# Fitting a helical minibinder to a fungal profilin

The site on this profilin, from the fungal family Trichocomaceae, posed a mixed chemical problem: a stretch of β-sheet rich in aromatic side chains, bordered by helices and charged loops. A binder had to cover the oily surface while accommodating the polar groups around it. All structures and outcomes here are model predictions, with nothing measured experimentally.

Target sequence: MSWDGYLSQHIVGSGLVDQAILIDQSGQSVWGKASDVELTPEEMNKIAFAFNDPTAAQESGITVGGKKYFFGWIDEPADKIPVLFCAMGKEGIIAAKCTSSILVSHFPDTVPANRAVTLITQQAKYLIDNNL

Starting binder, 65 residues: SEEEEFRELMVELFFVMVELGPEEEMVRLYREILRLIERNPSFRKHERDARSIFRQYMKLKKAAQ

Predicted complex (target, then binder):
């Protein structure tokens, strides 16, 4: 199964997020995506860097696909998996830092945010279990 | 669980800030979060996040006047 296929079937197919993109852990390349989401190199690098030092994200927010989201926090809802949470209105961005990758997703305002967080955390565990 | 309850409060606080909701609700949620942190020190790592959200709300509310 391709990365695009995986993201479409297991992540967007859940109905809890409507966009997903998988990037390398340093924020330099895209492994795959589900939906029309595009990340610029600057957007990818800033997402990856926020896991190291969230100061800039806290001050200026996180941009995904040209849209700016307020930065919330980075938390570890399960066993040391860093999960970044951002929002604009009641929609938002959830990103999880895996071993070799970062899983970035968008949840719509029709989905309870904590349900989307649970899904993304579960999928990050799957990727980590496979050294990805 | 108490962790899920705490996270729900943090999300609610954040959404009130992002949507620029009622100040009374922002203050109530912030006080509730601080109370839970005092009762359970494991939540203390999030005190800075909650304070940052509260300060951002006050800045945005002032700018909207």
């Amino acid at each position: 199964m391709s990365w695009d296929g995986y993201l479409s079937q297991h992540i967007v197919g859940s109905g809890l997020v409507d966009q997903a993109i998988l990037i390398d852990q340093s924020g330099q390349s895209v492994w795959g995506k589900a939906s029309d989401v595009e990340l610029t190199p600057e957007e990818m690098n800033k997402i990856a860097f926020a896991f190291n030092d969230p100061t800039a994200a806290q001050e200026s927010g996180i941009t995904v696909g040209g849209k700016k989201y307020f930065f919330g926090w980075i938390d570890e809802p399960a066993d040391k998996i860093p999960v970044l949470f951002c929002a604009m209105g009641k929609e938002g961005i959830i990103a999880a830092k895996c071993t070799s990758s970062i899983l970035v997703s968008h949840f719509p305002d029709t989905v309870p945010a904590n349900r989307a967080v649970t899904l993304i955390t579960q999928q990050a565990k799957y990727l980590i279990d496979n050294n990805l | 669980s108490e962790e899920e309850e705490f996270r729900e409060l943090m999300v609610e606080l954040f959404f009130v800030m992002v949507e620029l909701g009622p100040e009374e609700e922002m203050v109530r949620l912030y006080r509730e979060i601080l109370r839970l942190i005092e009762r359970n020190p494991s939540f203390r790592k999030h005190e800075r996040d909650a304070r940052s959200i509260f300060r951002q709300y006050m800045k945005l509310k002032k700018a909207a006047q």

The starting design laid its first helix across the sheet, while its third helix met the target's Trp73 and Asp75. Each candidate was built on the current lead and compared with it.

## R7I and M17F

The binder's Arg7 formed a salt bridge with the target's Asp75 and lay against Asn114, while the binder's Met17 had no lasting contact. With R7I and M17F, the candidate was predicted to bind far more weakly than the current lead. No reliable pose emerged. Isoleucine cannot pair with a carboxylate, a plausible cost, though the added phenylalanine may also have mattered.

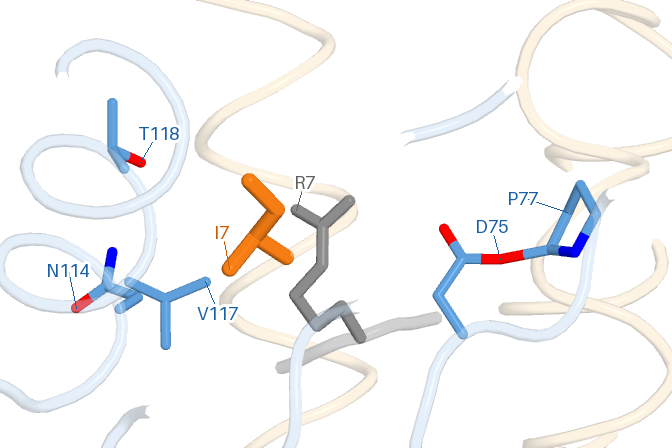
R7I near the target's Asp75, Asn114 and Val117, with the old side chain gray, the new one orange and target residues blue. The close-ups each come from a single predicted structure, whose polar contacts are dashed; only those that persist from model to model count as bonds in the text.

## R7T and V18I

R7T replaced the same arginine, and V18I enlarged a valine resting on the target's Phe70, Met88 and Gly89. The pair was predicted to be highly detrimental to binding, and the model could not place the binder with confidence. Loss of the salt bridge was common to both candidates so far, but crowding by Ile18 remained possible.

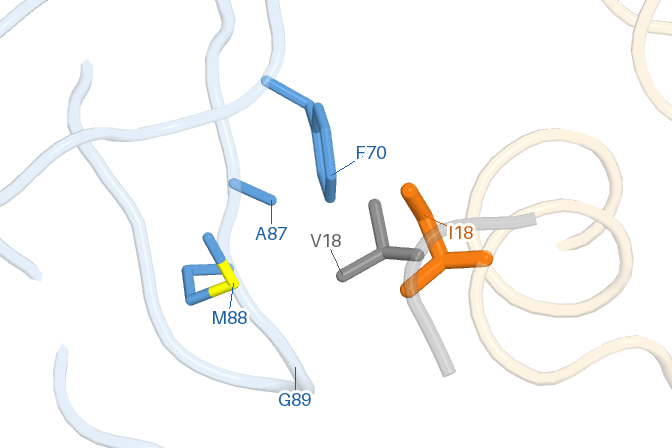
V18I beside the target's Phe70, Ala87, Met88 and Gly89.

## E19A

E19A trimmed a glutamate lying against the target's Gly89 and Lys90. The predicted outcome was a wash, and the change was not kept. Alanine made no persistent contact, suggesting that the glutamate had contributed little at this loop despite the nearby positive charge.

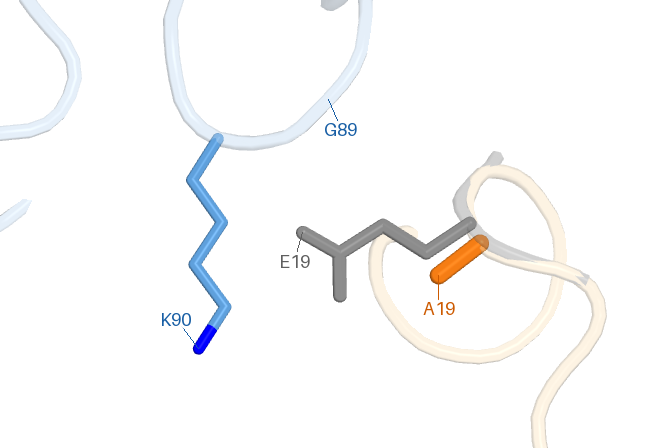
E19A next to the target's Gly89 and Lys90.

## F15V and D49L

The binder's Phe15 covered the target's Phe85, Ala87, Lys90 and Ala113, and its Asp49 sat against the target's Trp73. After F15V and D49L, modelled binding was sharply reduced, with no dependable pose. Valine offers much less surface than a phenyl ring, and leucine removes a charge, so either could have been responsible.

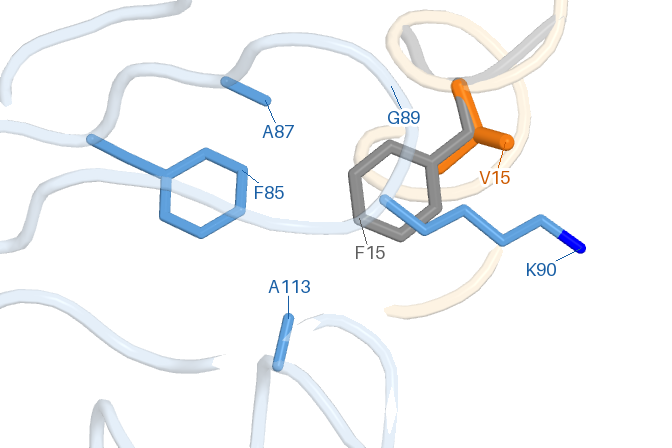
F15V near the target's Phe85, Ala87, Lys90 and Ala113, with the variant laid onto the earlier pose.

## M10V and D49L

Here D49L was paired with M10V, altering two binder side chains that touched the target's Trp73. Predicted binding strength shrank greatly, and the placement became uncertain. Valine has less reach than methionine and suits a helix less well, but the recurrence of D49L made that change a suspect too.

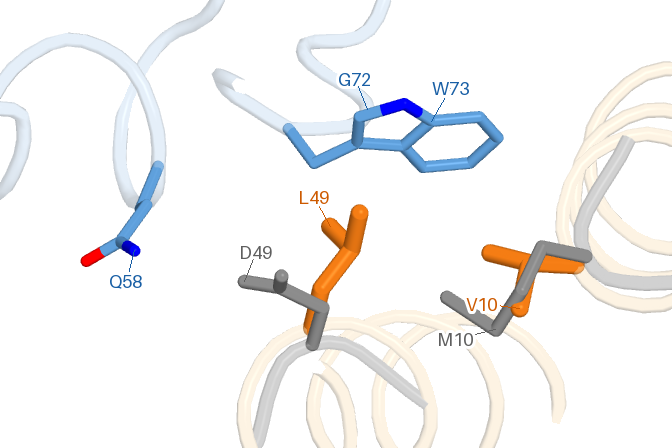
D49L and M10V around the target's Gln58, Gly72 and Trp73, with the variant overlaid on the earlier pose.

## E8Q and E19D

E8Q neutralized a glutamate that only grazed the target's Asn114, and E19D shortened the one beside Gly89 and Lys90. This candidate was predicted to bind much more weakly than the current lead and had no convincing pose. The contacts did not explain it, particularly since alanine had been tolerated at position 19.

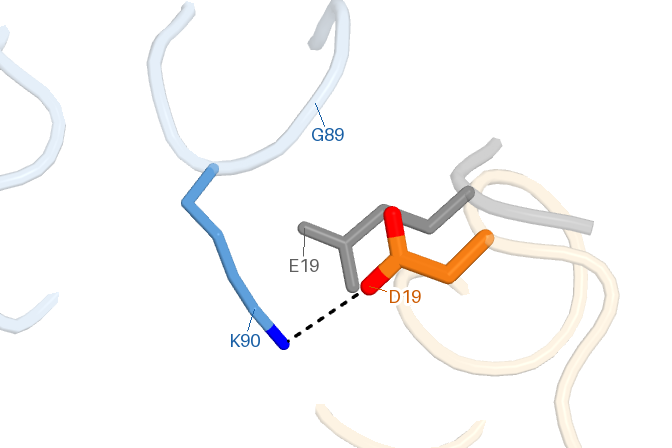
E19D beside the target's Gly89 and Lys90.

## F14L and F15L

The binder's Phe14 lay across the target's sheet, touching Phe70 through Trp73 and Phe85 through Ala87, with the binder's Phe15 alongside on Phe85, Ala87, Lys90 and Ala113. Together, F14L and F15L were predicted to be detrimental. Leu14 retained the target's Gly72, Trp73, Phe85 and Ala87, while Leu15 merely brushed Ala87, Gly89 and Lys90. The leucines were hydrophobic enough, but apparently covered too little surface.

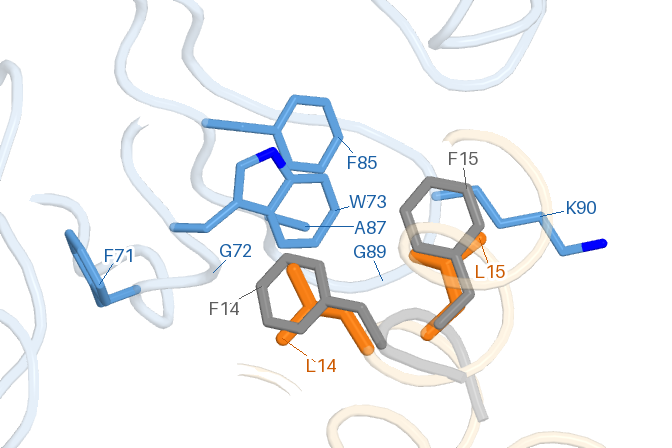
F14L and F15L over the target's Gly72, Trp73, Phe85, Ala87 and Lys90.

## D49E

D49E added one methylene to the aspartate resting on the target's Trp73. The computed outcome was a large loss, and the binder no longer docked convincingly. Since the charge was unchanged, the length of the side chain or the placement of its carboxylate probably mattered.

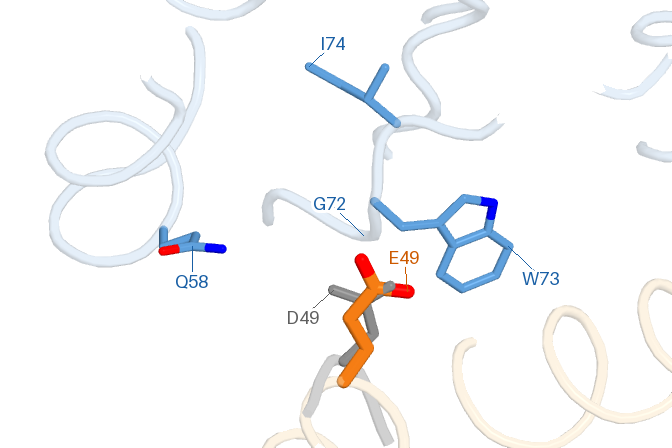
D49E near the target's Gln58, Gly72, Trp73 and Ile74.

## H46N

H46N replaced a histidine in the third helix that leaned on the target's Asp75 and hydrogen-bonded to it. Predicted binding was reduced. Asn46 only skimmed Asp75, and a new contact between the binder's Arg7 and the target's Val117 did not compensate. Asparagine can donate hydrogen bonds, but probably lacked the reach here.

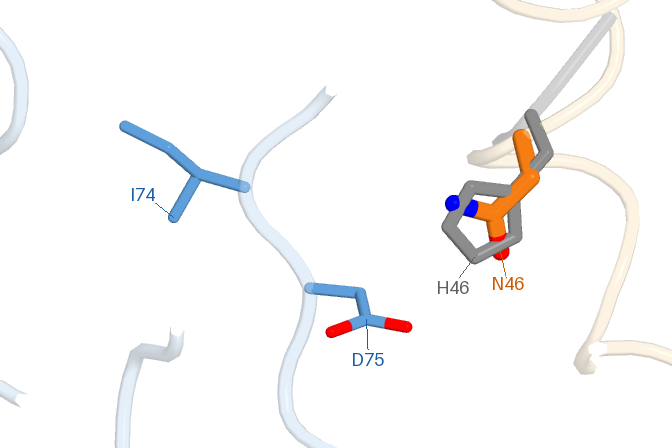
H46N beside the target's Ile74 and Asp75.

## F14Y

F14Y added a hydroxyl to the ring lying on the target's Phe70 to Trp73 and Phe85 to Ala87. Modelled binding strength fell steeply, leaving no trustworthy pose. A likely reason was that the hydroxyl ended up in a nonpolar spot, shedding water without finding a hydrogen-bond partner.

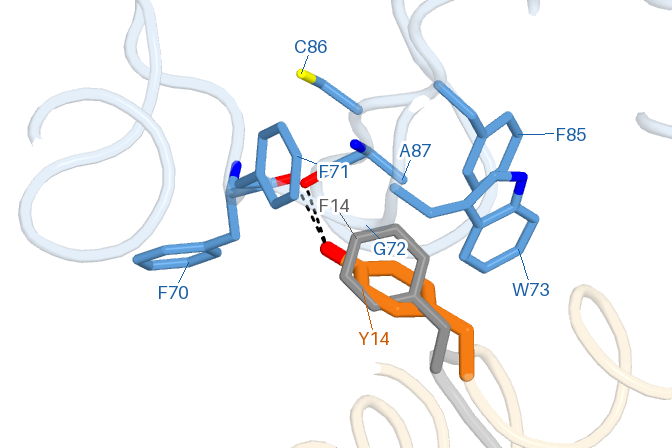
F14Y against the target's Phe70, Gly72, Trp73, Phe85 and Ala87.

## V11M

V11M lengthened a valine that touched the target's Trp73 and Phe85. The candidate and the current lead were predicted to bind about equally, so the starting design stayed. Met11 kept those partners and reached Ala113, Asn114 and Val117. The binder's Gln56 also met the target's Phe70, while its Arg7 lost Asn114. The extra packing may have been offset by that loss, or by the cost of ordering a flexible side chain.

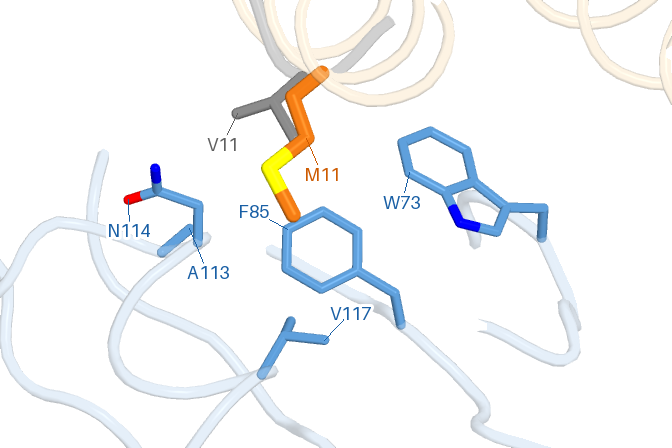
V11M among the target's Trp73, Phe85, Ala113, Asn114 and Val117.

## F15H and E19S

F15H put an imidazole where phenylalanine had covered the target's Phe85, Ala87, Lys90 and Ala113, and E19S shortened the glutamate by Gly89 and Lys90. The combination was predicted to be severely detrimental, and no pose was well supported. Given the neutral result for E19A, the polar ring was the likelier cause, although it was not tested alone.

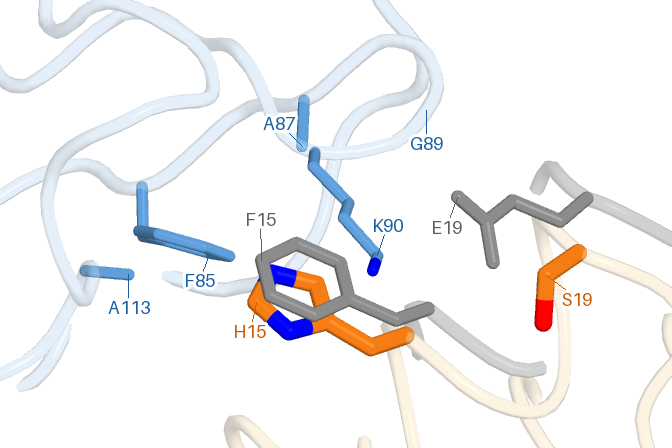
F15H and E19S near the target's Phe85, Ala87, Gly89, Lys90 and Ala113.

## H46Y

H46Y exchanged the histidine hydrogen-bonded to the target's Asp75 for tyrosine. The predicted outcome was a gain, and this candidate became the current lead.

Tyr46 kept the hydrogen bond to Asp75, added one to the backbone of the target's Glu76, and rested against Trp73. Salt bridges appeared from the binder's Glu19 and Lys45 to the target's Lys90 and Glu76, respectively. Meanwhile the binder's Arg7, Val11 and Ile53 let go of the target's Asn114, Phe85 and Trp73, in that order. Tyrosine seemed to suit this boundary between aromatic and acidic surface, offering both a ring and the reach that asparagine lacked.

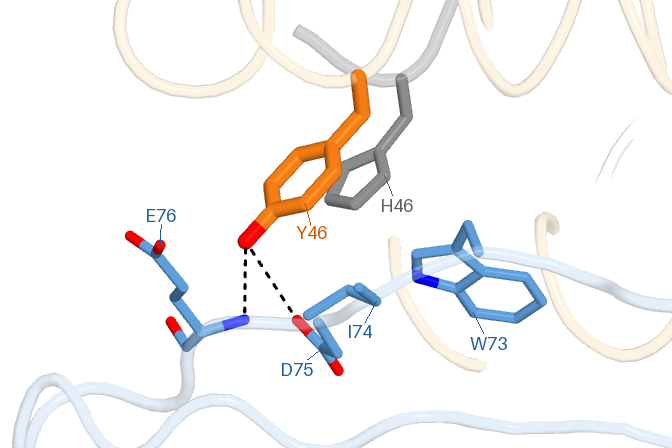
H46Y beside the target's Trp73, Ile74, Asp75 and Glu76.

## D49L

On the lead carrying Tyr46, D49L alone replaced the aspartate against the target's Trp73. Computed binding was greatly reduced, and the model settled on no clear pose. This change could therefore have been enough to sink both earlier pairs containing it. With glutamate also disfavored, the position appeared to need a short polar side chain, even next to an indole.

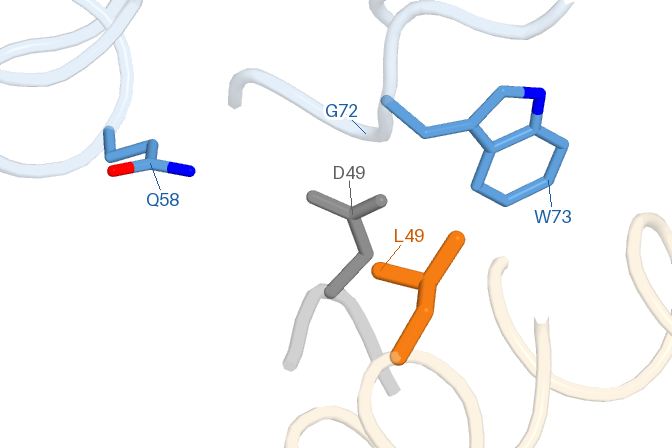
D49L near the target's Gln58, Gly72 and Trp73.

## F14W and M26A

F14W enlarged the ring spanning the target's Phe70 to Trp73 and Phe85 to Ala87, while M26A trimmed a second-helix methionine with no stable target contact. Predicted binding strength grew substantially, and both changes joined H46Y in the current lead.

The binder shifted on the target. Trp14 now lay against Phe85, Ile94, Phe107 and Ala113, and Ala26 remained out of contact. The binder's Phe15 left the target's Phe85 and Ala87, its Val18 left Phe70, and its Val11 regained Phe85. Its Arg7 pressed against the target's Asp75 but also approached the like-charged Lys80. The broad indole probably filled a hydrophobic pocket that phenylalanine had left unused, though an indirect contribution from M26A could not be excluded.

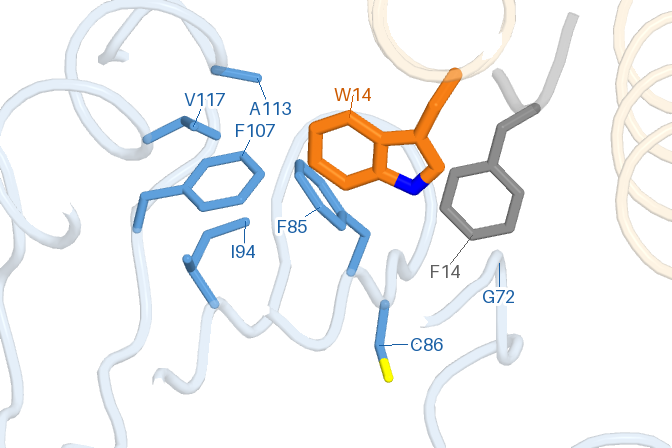
F14W among the target's Phe85, Ile94, Phe107, Ala113 and Val117.

## Q56R

In the shifted pose, the binder's Gln56 rested on the target's Phe70. The Q56R candidate was predicted to bind far more weakly than the current lead. Arg56 made only glancing contact with the target's Phe71. The binder's Met17 lost the target's Phe70 and its Val18 lost Phe107, although its Trp14 gained Ala87 and its Arg7 moved away from Lys80. The longer, charged side chain seemed to unsettle the packing around Phe70.

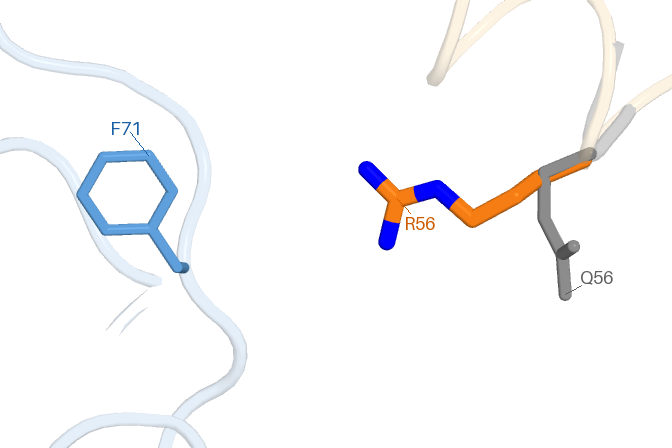
Q56R by the target's Phe71, with the old binder laid onto the new pose.

## M17L and Q56K

The binder's Met17 and Gln56 both touched the target's Phe70. Changing them together, as M17L and Q56K, was predicted to be strongly detrimental and gave no credible pose. The result echoed Q56R, suggesting that a long cation fitted poorly there, though the branched leucine might have shared the blame.

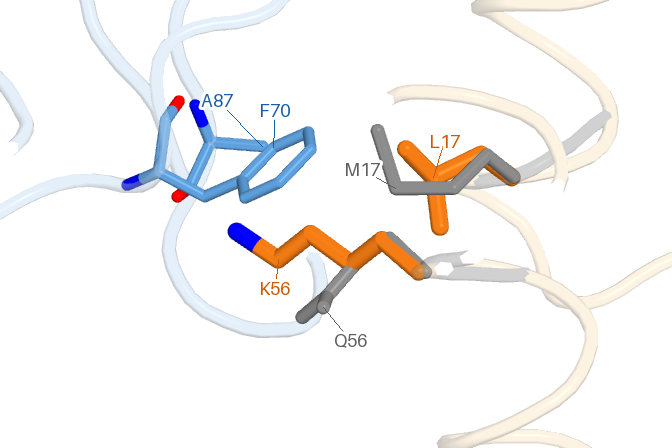
M17L and Q56K near the target's Phe70 and Ala87, with the variant superposed on the earlier pose.

## V11I and R35E

V11I enlarged the valine against the target's Trp73 and Phe85, and R35E reversed a second-helix charge that made no regular target contact. The modelled outcome was a heavy loss, with the binder's placement unresolved. The contacts offered no clear explanation. Methionine had been tolerated at position 11 in the earlier pose, and the charge reversal could have affected the binder's own fold.

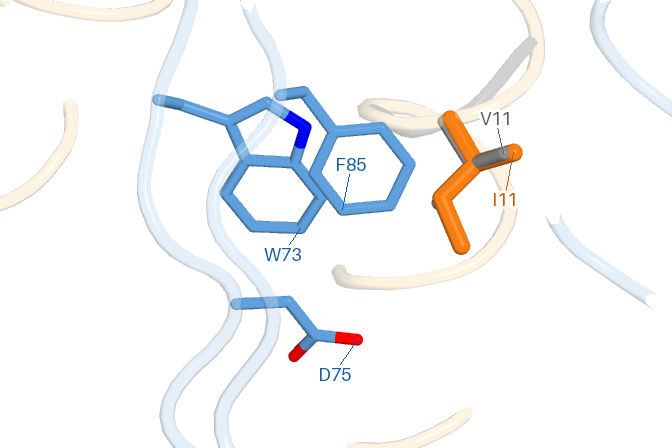
V11I near the target's Trp73, Asp75 and Phe85, with the variant laid onto the earlier pose.

## F15E

Since the shift, the binder's Phe15 had rested on the target's Ala113, Asn114 and Val117. After F15E, predicted binding was drastically reduced, and no reliable complex formed in the model. A carboxylate was presumably a poor cover for this largely nonpolar helical surface, consistent with the losses whenever a smaller or more polar residue had been tried there.

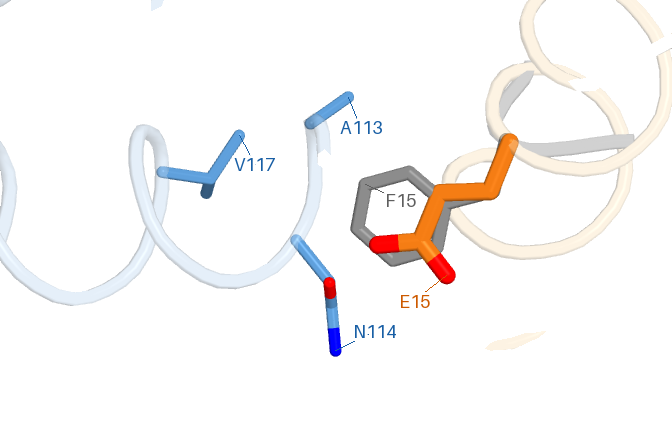
F15E beside the target's Ala113, Asn114 and Val117, with the variant overlaid on the earlier pose.

## What this profilin wants from a binder

The best design carried F14W, M26A and H46Y. It was predicted to bind far better than the start, with a confidently modelled interface.

Final binder: SEEEEFRELMVELWFVMVELGPEEEAVRLYREILRLIERNPSFRKYERDARSIFRQYMKLKKAAQ

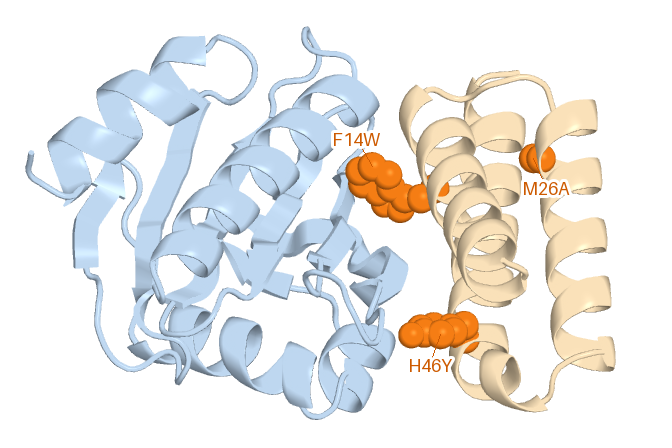
The final complex, with the target pale blue, the binder pale orange and the side chains that differ from the start as orange spheres.

The predictions favored large aromatic side chains on the first helix: Trp14 against the target's Phe85, Ile94, Phe107 and Ala113, and Phe15 on Ala113, Asn114 and Val117. Smaller hydrophobic residues completed that face, with the binder's Met10 and Val11 on the target's Trp73, its Met17 on Phe70 and its Val18 on Lys90 and Phe107. The binder's Arg7 retained its salt bridge to the target's Asp75, though its value was never tested alone.

On the third helix, the predictions favored a long aromatic residue at 46, a short polar one at 49 and neutral glutamine at 56. In the final pose, Tyr46 kept its contact with the target's Trp73 but no longer showed its earlier hydrogen bonds. Asp49 also touched Trp73 and hydrogen-bonded to the target's Gln58, while Gln56 lay on Phe70.

The models argued against tyrosine at 14, small or polar replacements at 15, asparagine at 46, glutamate or leucine at 49, and a long positive side chain at 56. They favored keeping the center of the interface broadly aromatic, with polar groups at its edge that have the length to meet their partners.